Researcher: The target is a class II bacteriocin with a double-glycine leader peptide, from the Terrabacteria group. How does our 81-residue minibinder sit on it?

Target sequence: MKAGYLVGKWIEKKLKSMGQNAIVTFLAKSVGKTVAKKIVSKVVAVGATAAAGYVASLLGASGSIAGPIGTIIGGATGWL

Starting design: MSEEEKEEEEELIKELDRMLEEMTKTLKRLKEQLEEAAERAKGSGGGETEEQIEALLEAIASLEQFIALIQAIKEHEKEES

A model of the two together, with the target as the first chain:
Amino acid sequence: MKAGYLVGKWIEKKLKSMGQNAIVTFLAKSVGKTVAKKIVSKVVAVGATAAAGYVASLLGASGSIAGPIGTIIGGATGWL
Amino acid sequence: MSEEEKEEEEELIKELDRMLEEMTKTLKRLKEQLEEAAERAKGSGGGETEEQIEALLEAIASLEQFIALIQAIKEHEKEES
Repeated sequence: MKAGYLVGKWIEKKLKSMGQNAIVTFLAKSVGKTVAKKIVSKVVAVGATAAAGYVASLLGASGSIAGPIGTIIGGATGWL
Repeated sequence: MSEEEKEEEEELIKELDRMLEEMTKTLKRLKEQLEEAAERAKGSGGGETEEQIEALLEAIASLEQFIALIQAIKEHEKEES
């Protein structure tokens, strides 16, 4: 959840200076346009705190990670 | 931008740097586990090993995407400072 929250907080701060479409275009270079648009739209609608889980799930923090892999990721930082 | 906003931005960047380091370590561990799973698949070729390999590939791809995103954000903030 922390990674989703930090990305969301960055988006919230940049909305003051860049505008929504510019942020989507920027993020699309890293995650693709569809994912970038969904992330930014969610943060705009509900804010970084409420969007954190949604952002993390879009970036692949879903339940497909299991067993030893889930233990490593879940125990390391809580970043997903 | 006020002094409070500058301090918040600097702290955000520091947190992103720490997160990038942790994500990079986790990525390395996932790739090591993928190599181990691939080696086991040579020996047995079981369906459960294939499912583990698919899950590892998805986790690695997702984490690489997150790392690339954090790096892009960090580079953007470096250009603005």

Modeller: The structures and binding outcomes are all computed, with no measured affinities behind them. Two binder helices meet a largely hydrophobic surface. The first lies against target L6, W10, I73 and W79, while the second also reaches F26, L27 and V31. Binder glutamates pair with the target's lysines.

Researcher: What happens with binder swaps L12F and F66T?

Modeller: This design is predicted to bind more tightly and becomes the best design so far. F12 keeps the leucine's packing on target L6 and W10. F66 lay against target A3 and L59, which the smaller threonine only grazes, and binder S62 gains a hydrogen bond to target L59's backbone. Less bulk may let the helix settle, but either swap could be responsible.

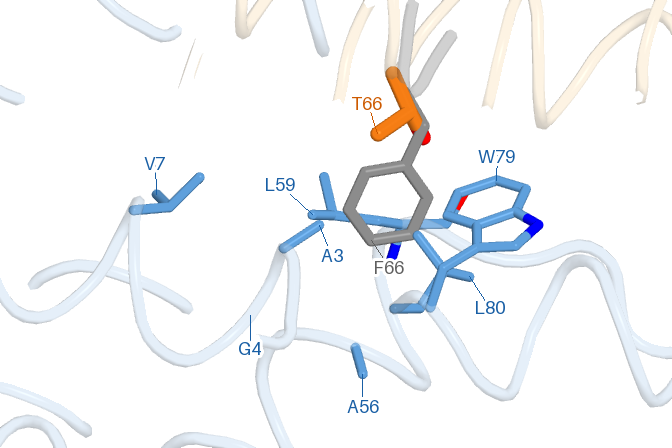
Binder swap F66T near target A3, L59 and W79, with the old side chain gray, the new one orange and target residues blue. The close-ups each come from a single predicted structure, whose polar contacts are dashed; the description keeps to bonds found in a majority of the models.

Researcher: Building on that, what about I73F and E80W?

Modeller: The modelled interaction gets much weaker, with no reliable placement of the binder. In the second helix, I73 packed on target W10 and E80 paired with target K14. Two large rings may crowd that area, and the charge pair is gone.

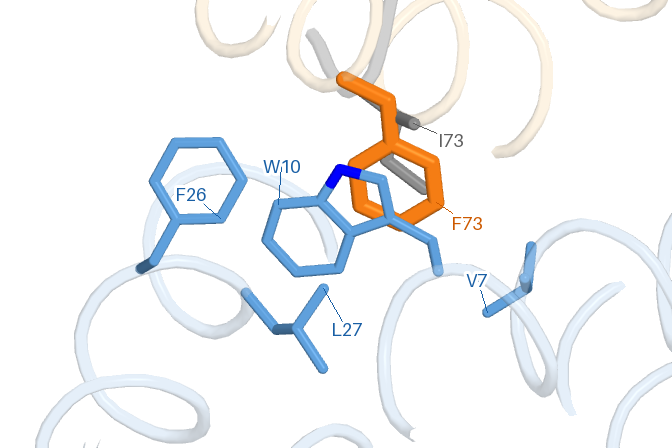
Binder swap I73F beside target V7, W10 and F26.

Researcher: And L16Y, M19E and H76Q together?

Modeller: They are predicted to impair binding greatly. Y16 adds a hydrogen bond to target L6's backbone, but E19 lacks the methionine's contact with target A3. Q76 keeps only target F26, where histidine also touched W10 and K14. Binder F12 leaves target W10 too, so reduced cover of that ring may matter.

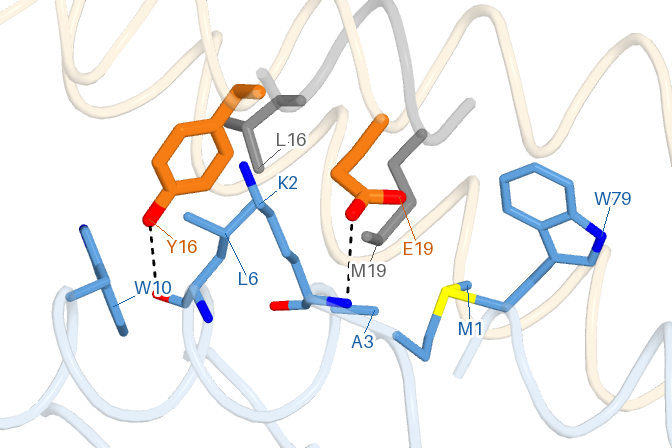
Binder swaps M19E and L16Y near target K2, A3 and L6.

Researcher: How do M23Q, A59V and L69W fare?

Modeller: Predicted binding is far weaker, and the binder's position becomes uncertain. M23 rested on target W79, A59 brushed target I73, and L69 sat against target L27 and S30. Lost hydrophobic contact or added bulk could each explain it.

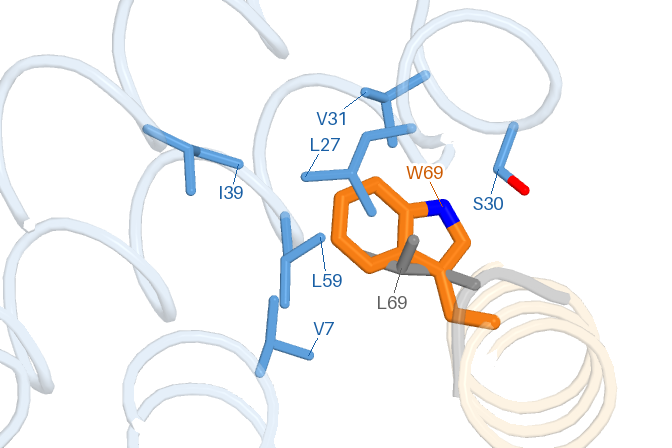
Binder swap L69W among target L27, S30 and V31.

Researcher: What about M23R, L63K and A72Q?

Modeller: These are predicted to diminish binding sharply, again leaving no trustworthy arrangement. Binder M23 and L63 packed on target W79, and A72 on target F26. Charged or polar groups probably suit those aromatic surfaces poorly.

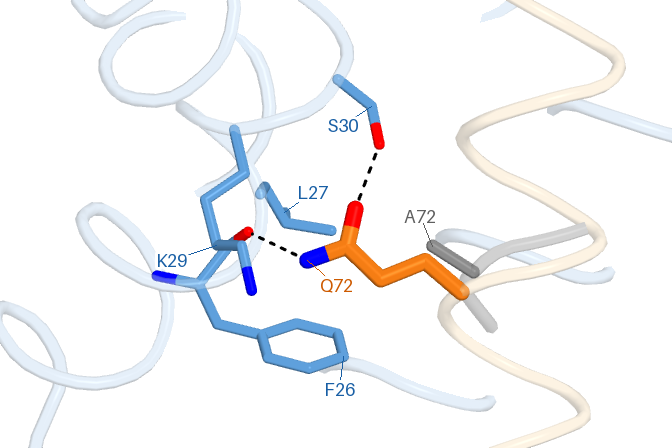
Binder swap A72Q near target F26 and S30.

Researcher: Suppose the binder takes K14R, S62N and E80Q.

Modeller: The modelled interaction gets stronger, making this the best design so far. Binder position 14 has no lasting target contact before or after. N62 stays against target G60 without serine's backbone hydrogen bond, and Q80 trades a salt bridge with target K14 for a hydrogen bond. Binder E15 regains contact with target L6, but the contacts don't clearly explain the gain.

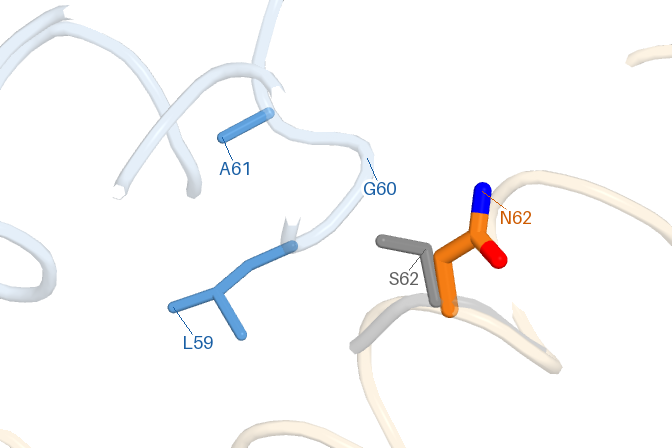
Binder swap S62N by target L59, G60 and A61.

Researcher: With those kept, what do T26K and H76D do?

Modeller: The design is predicted to bind more weakly. Binder position 26 moves from target A76 to W79. D76 retains packing on target W10 and F26, adding a hydrogen bond to W10 and a salt bridge with K14. However, the binder shifts and loses contacts with target I69 and I72, which may outweigh those additions.

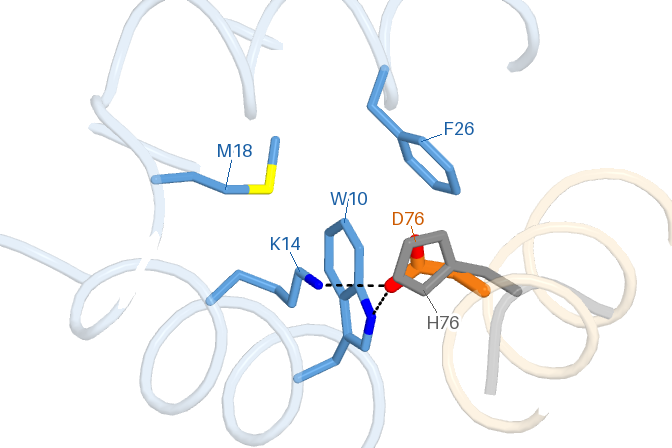
Binder swap H76D near target W10, K14 and F26.

Researcher: And M19E alone?

Modeller: It is predicted to boost binding, and joins the best design so far. Glutamate keeps methionine's packing on target K2, A3 and L6, reaches W79 and hydrogen-bonds to A3's backbone. Binder E15 also gains a salt bridge with target K9. A carboxylate plausibly suits the exposed backbone NH groups at a helix's start. The earlier loss involving this swap may therefore reflect its partners, though the background differed too.

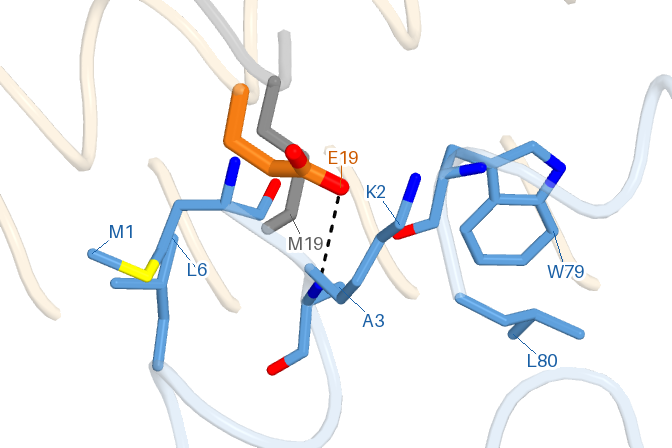
Binder swap M19E beside target K2, A3, L6 and W79.

Researcher: From there, how about F12E, E58H and N62Y?

Modeller: Much weaker binding is predicted. H58 and Y62 add packing, including on target I69, but Y62 lacks asparagine's hydrogen bond to target G60's backbone. E12 pairs with target K13 at the expense of the ring's packing on K9, W10 and K13. Binder E9 and E15 lose their salt bridges, so the first helix may be less well anchored.

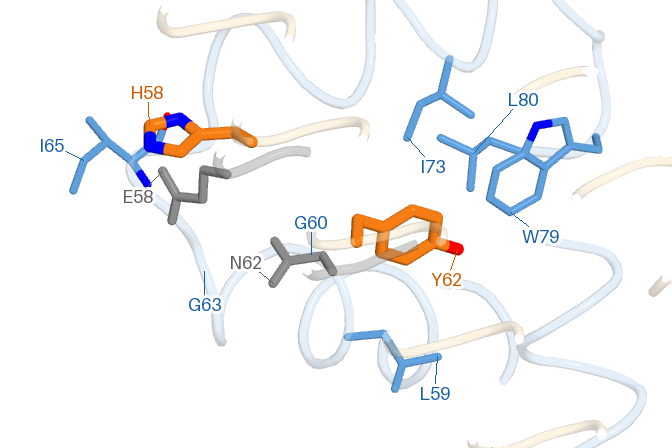
Binder swaps N62Y and E58H near target L59, G60 and I65.

Researcher: What does L16F do?

Modeller: It is predicted to impair binding severely. Both side chains pack on target L6, but contacts with target K9, I65 and F26 disappear elsewhere. The ring may be too bulky, which would also fit the design containing tyrosine here.

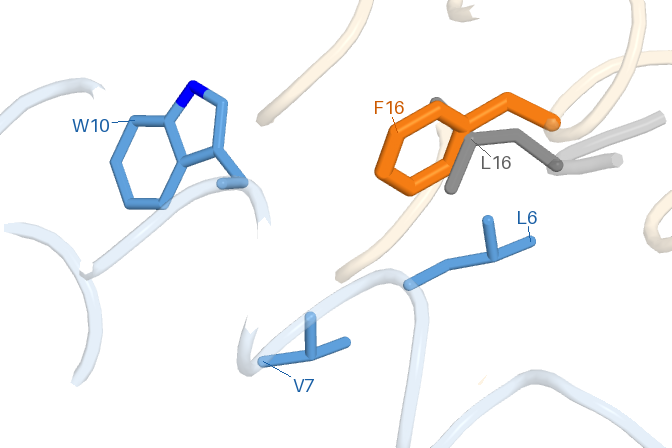
Binder swap L16F near target L6, V7 and W10.

Researcher: And F12Y, L30I and L69W?

Modeller: The modelled interaction gets far weaker, and no dependable complex emerges. Binder F12 covered target W10, L30 met target I73, and L69 met target L27 and S30. Both designs with L69W lose a clear placement, suggesting crowding, though neither isolates it.

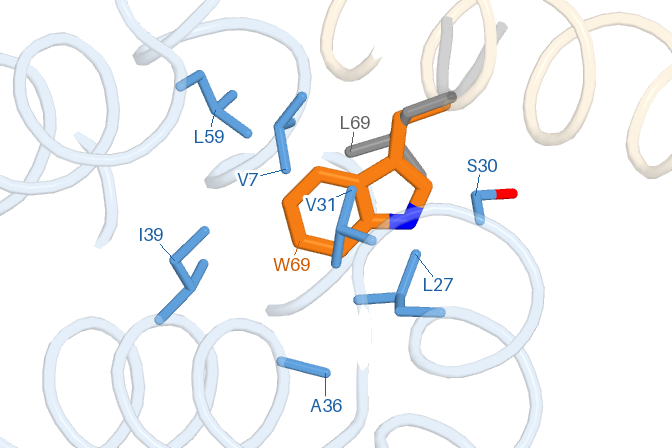
Binder swap L69W near target V7, L27 and S30.

Researcher: What comes of L56I and Q65Y?

Modeller: They are predicted to diminish binding. I56 only skims target I73, where leucine packed. Y65 moves glutamine's backbone hydrogen bond from target S30 to V31 and stops packing on S30. Contacts with target I65 and F26 also go, suggesting a looser second helix.

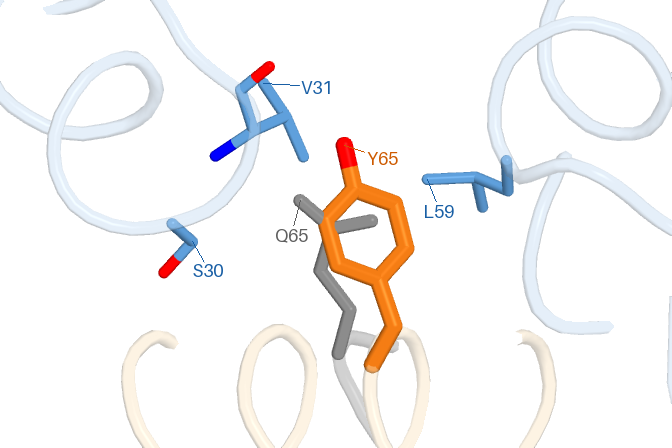
Binder swap Q65Y beside target S30 and V31.

Researcher: How about Q80T?

Modeller: Predicted binding is essentially unchanged, so Q80 stays. The shorter threonine hardly reaches target K14, suggesting that glutamine's hydrogen bond at this edge contributes little.

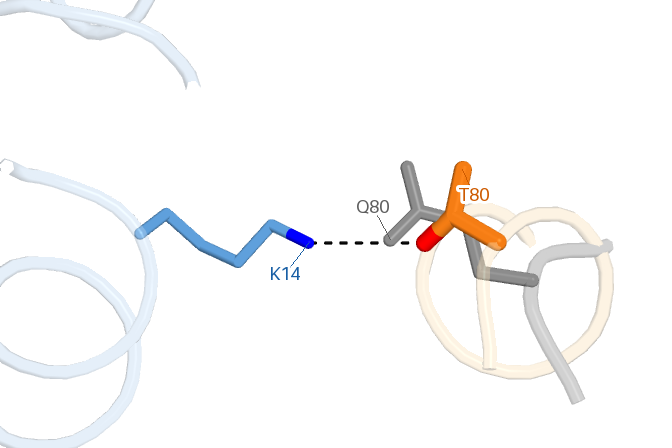
Binder swap Q80T near target K14.

Researcher: And E15K with E58L?

Modeller: The pair is predicted to bind more weakly. K15 touches target L6 but gives up glutamate's contact with target M1 and salt bridge with K9, which it may now repel. L58 packs on target G63, whereas glutamate grazed S64. The binder shifts, and its E19 loses the backbone hydrogen bond.

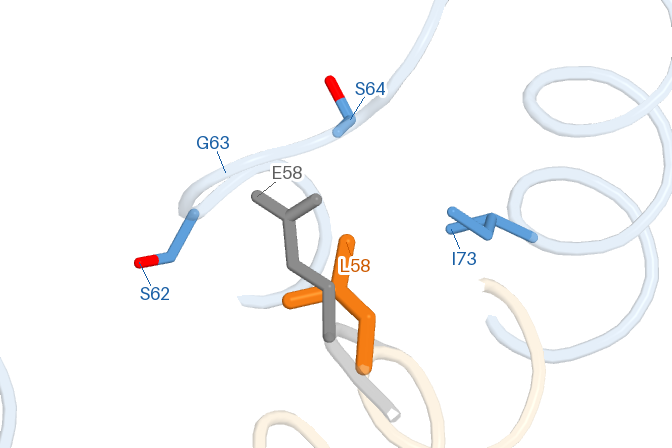
Binder swap E58L near target G63 and S64.

Researcher: What about F12W?

Modeller: The modelled interaction gets much weaker. Tryptophan keeps target W10 and hydrogen-bonds to L6's backbone, but loses packing on K9 and K13. Binder E15's salt bridge and E19's hold on target A3 vanish, so the larger ring may displace the first helix.

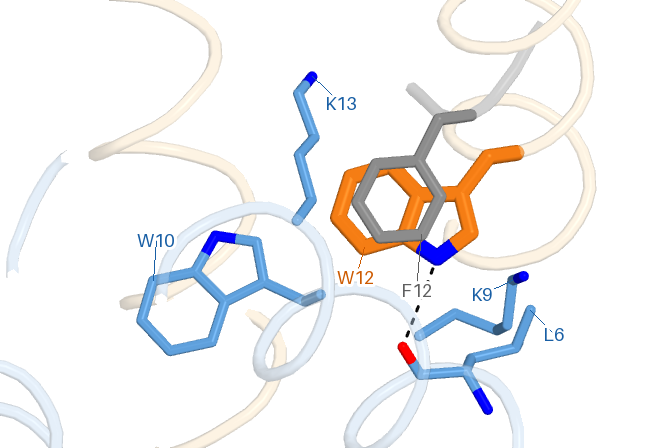
Binder swap F12W among target L6, K9, W10 and K13.

Researcher: And E77Y?

Modeller: A large drop in binding is predicted. Glutamate hydrogen-bonded to target W10 and formed salt bridges with K13 and K14. Tyrosine merely packs on W10 and K14, so negative charge probably matters here.

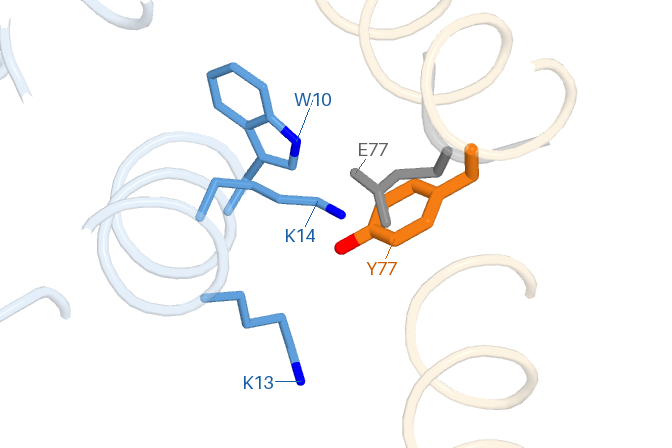
Binder swap E77Y beside target W10, K13 and K14.

Researcher: What do M23W and T66M give?

Modeller: They are predicted to impair binding markedly. W23 meets target A3 instead of W79, while M66 keeps W79 and adds target L59. Binder E15's salt bridge and E19's hydrogen bond disappear, perhaps because the added bulk pushes the first helix aside.

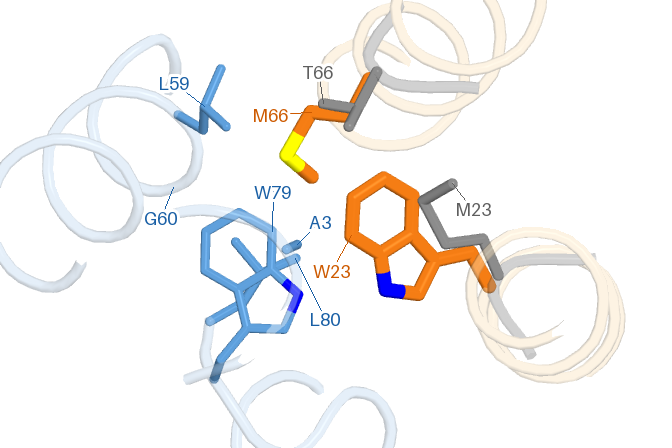
Binder swaps T66M and M23W near target A3, L59 and W79.

Researcher: Which design is best overall?

Modeller: The one carrying L12F, K14R, M19E, S62N, F66T and E80Q. It is predicted to bind much more tightly than the start, with a confidently modelled interface.

Final design: MSEEEKEEEEEFIRELDRELEEMTKTLKRLKEQLEEAAERAKGSGGGETEEQIEALLEAIANLEQTIALIQAIKEHEKEQS

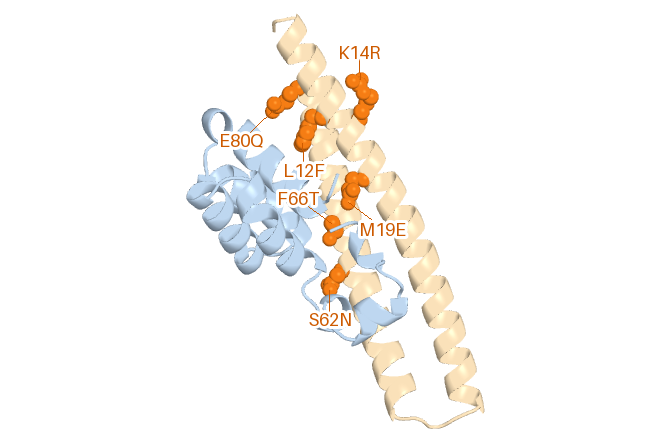
The final complex, with the target pale blue, the binder pale orange and side chains that differ from the start as orange spheres.

Researcher: So what does this target want from a binder?

Modeller: The predictions favor moderately sized hydrophobic residues at the core: binder L16 on target L6, M23 and L63 on W79, L69 on L27, and I73 on W10 and F26. Binder F12 and H76 help cover target W10, and small T66 fits beside W79. They also favor well-placed acids, with binder E19 at target A3's backbone, E15 by K9, and E77 by W10, K13 and K14. Binder position 80 appears tolerant of glutamine or threonine.

They disfavor larger rings at binder positions 12 and 16 and losing the acid at 77. Less certainly, because those swaps came in groups, avoid extra bulk at 23, 69 and 73, and positive charge at 15, 23 or 63. A new contact seems to help little if it unsettles the rest of the interface.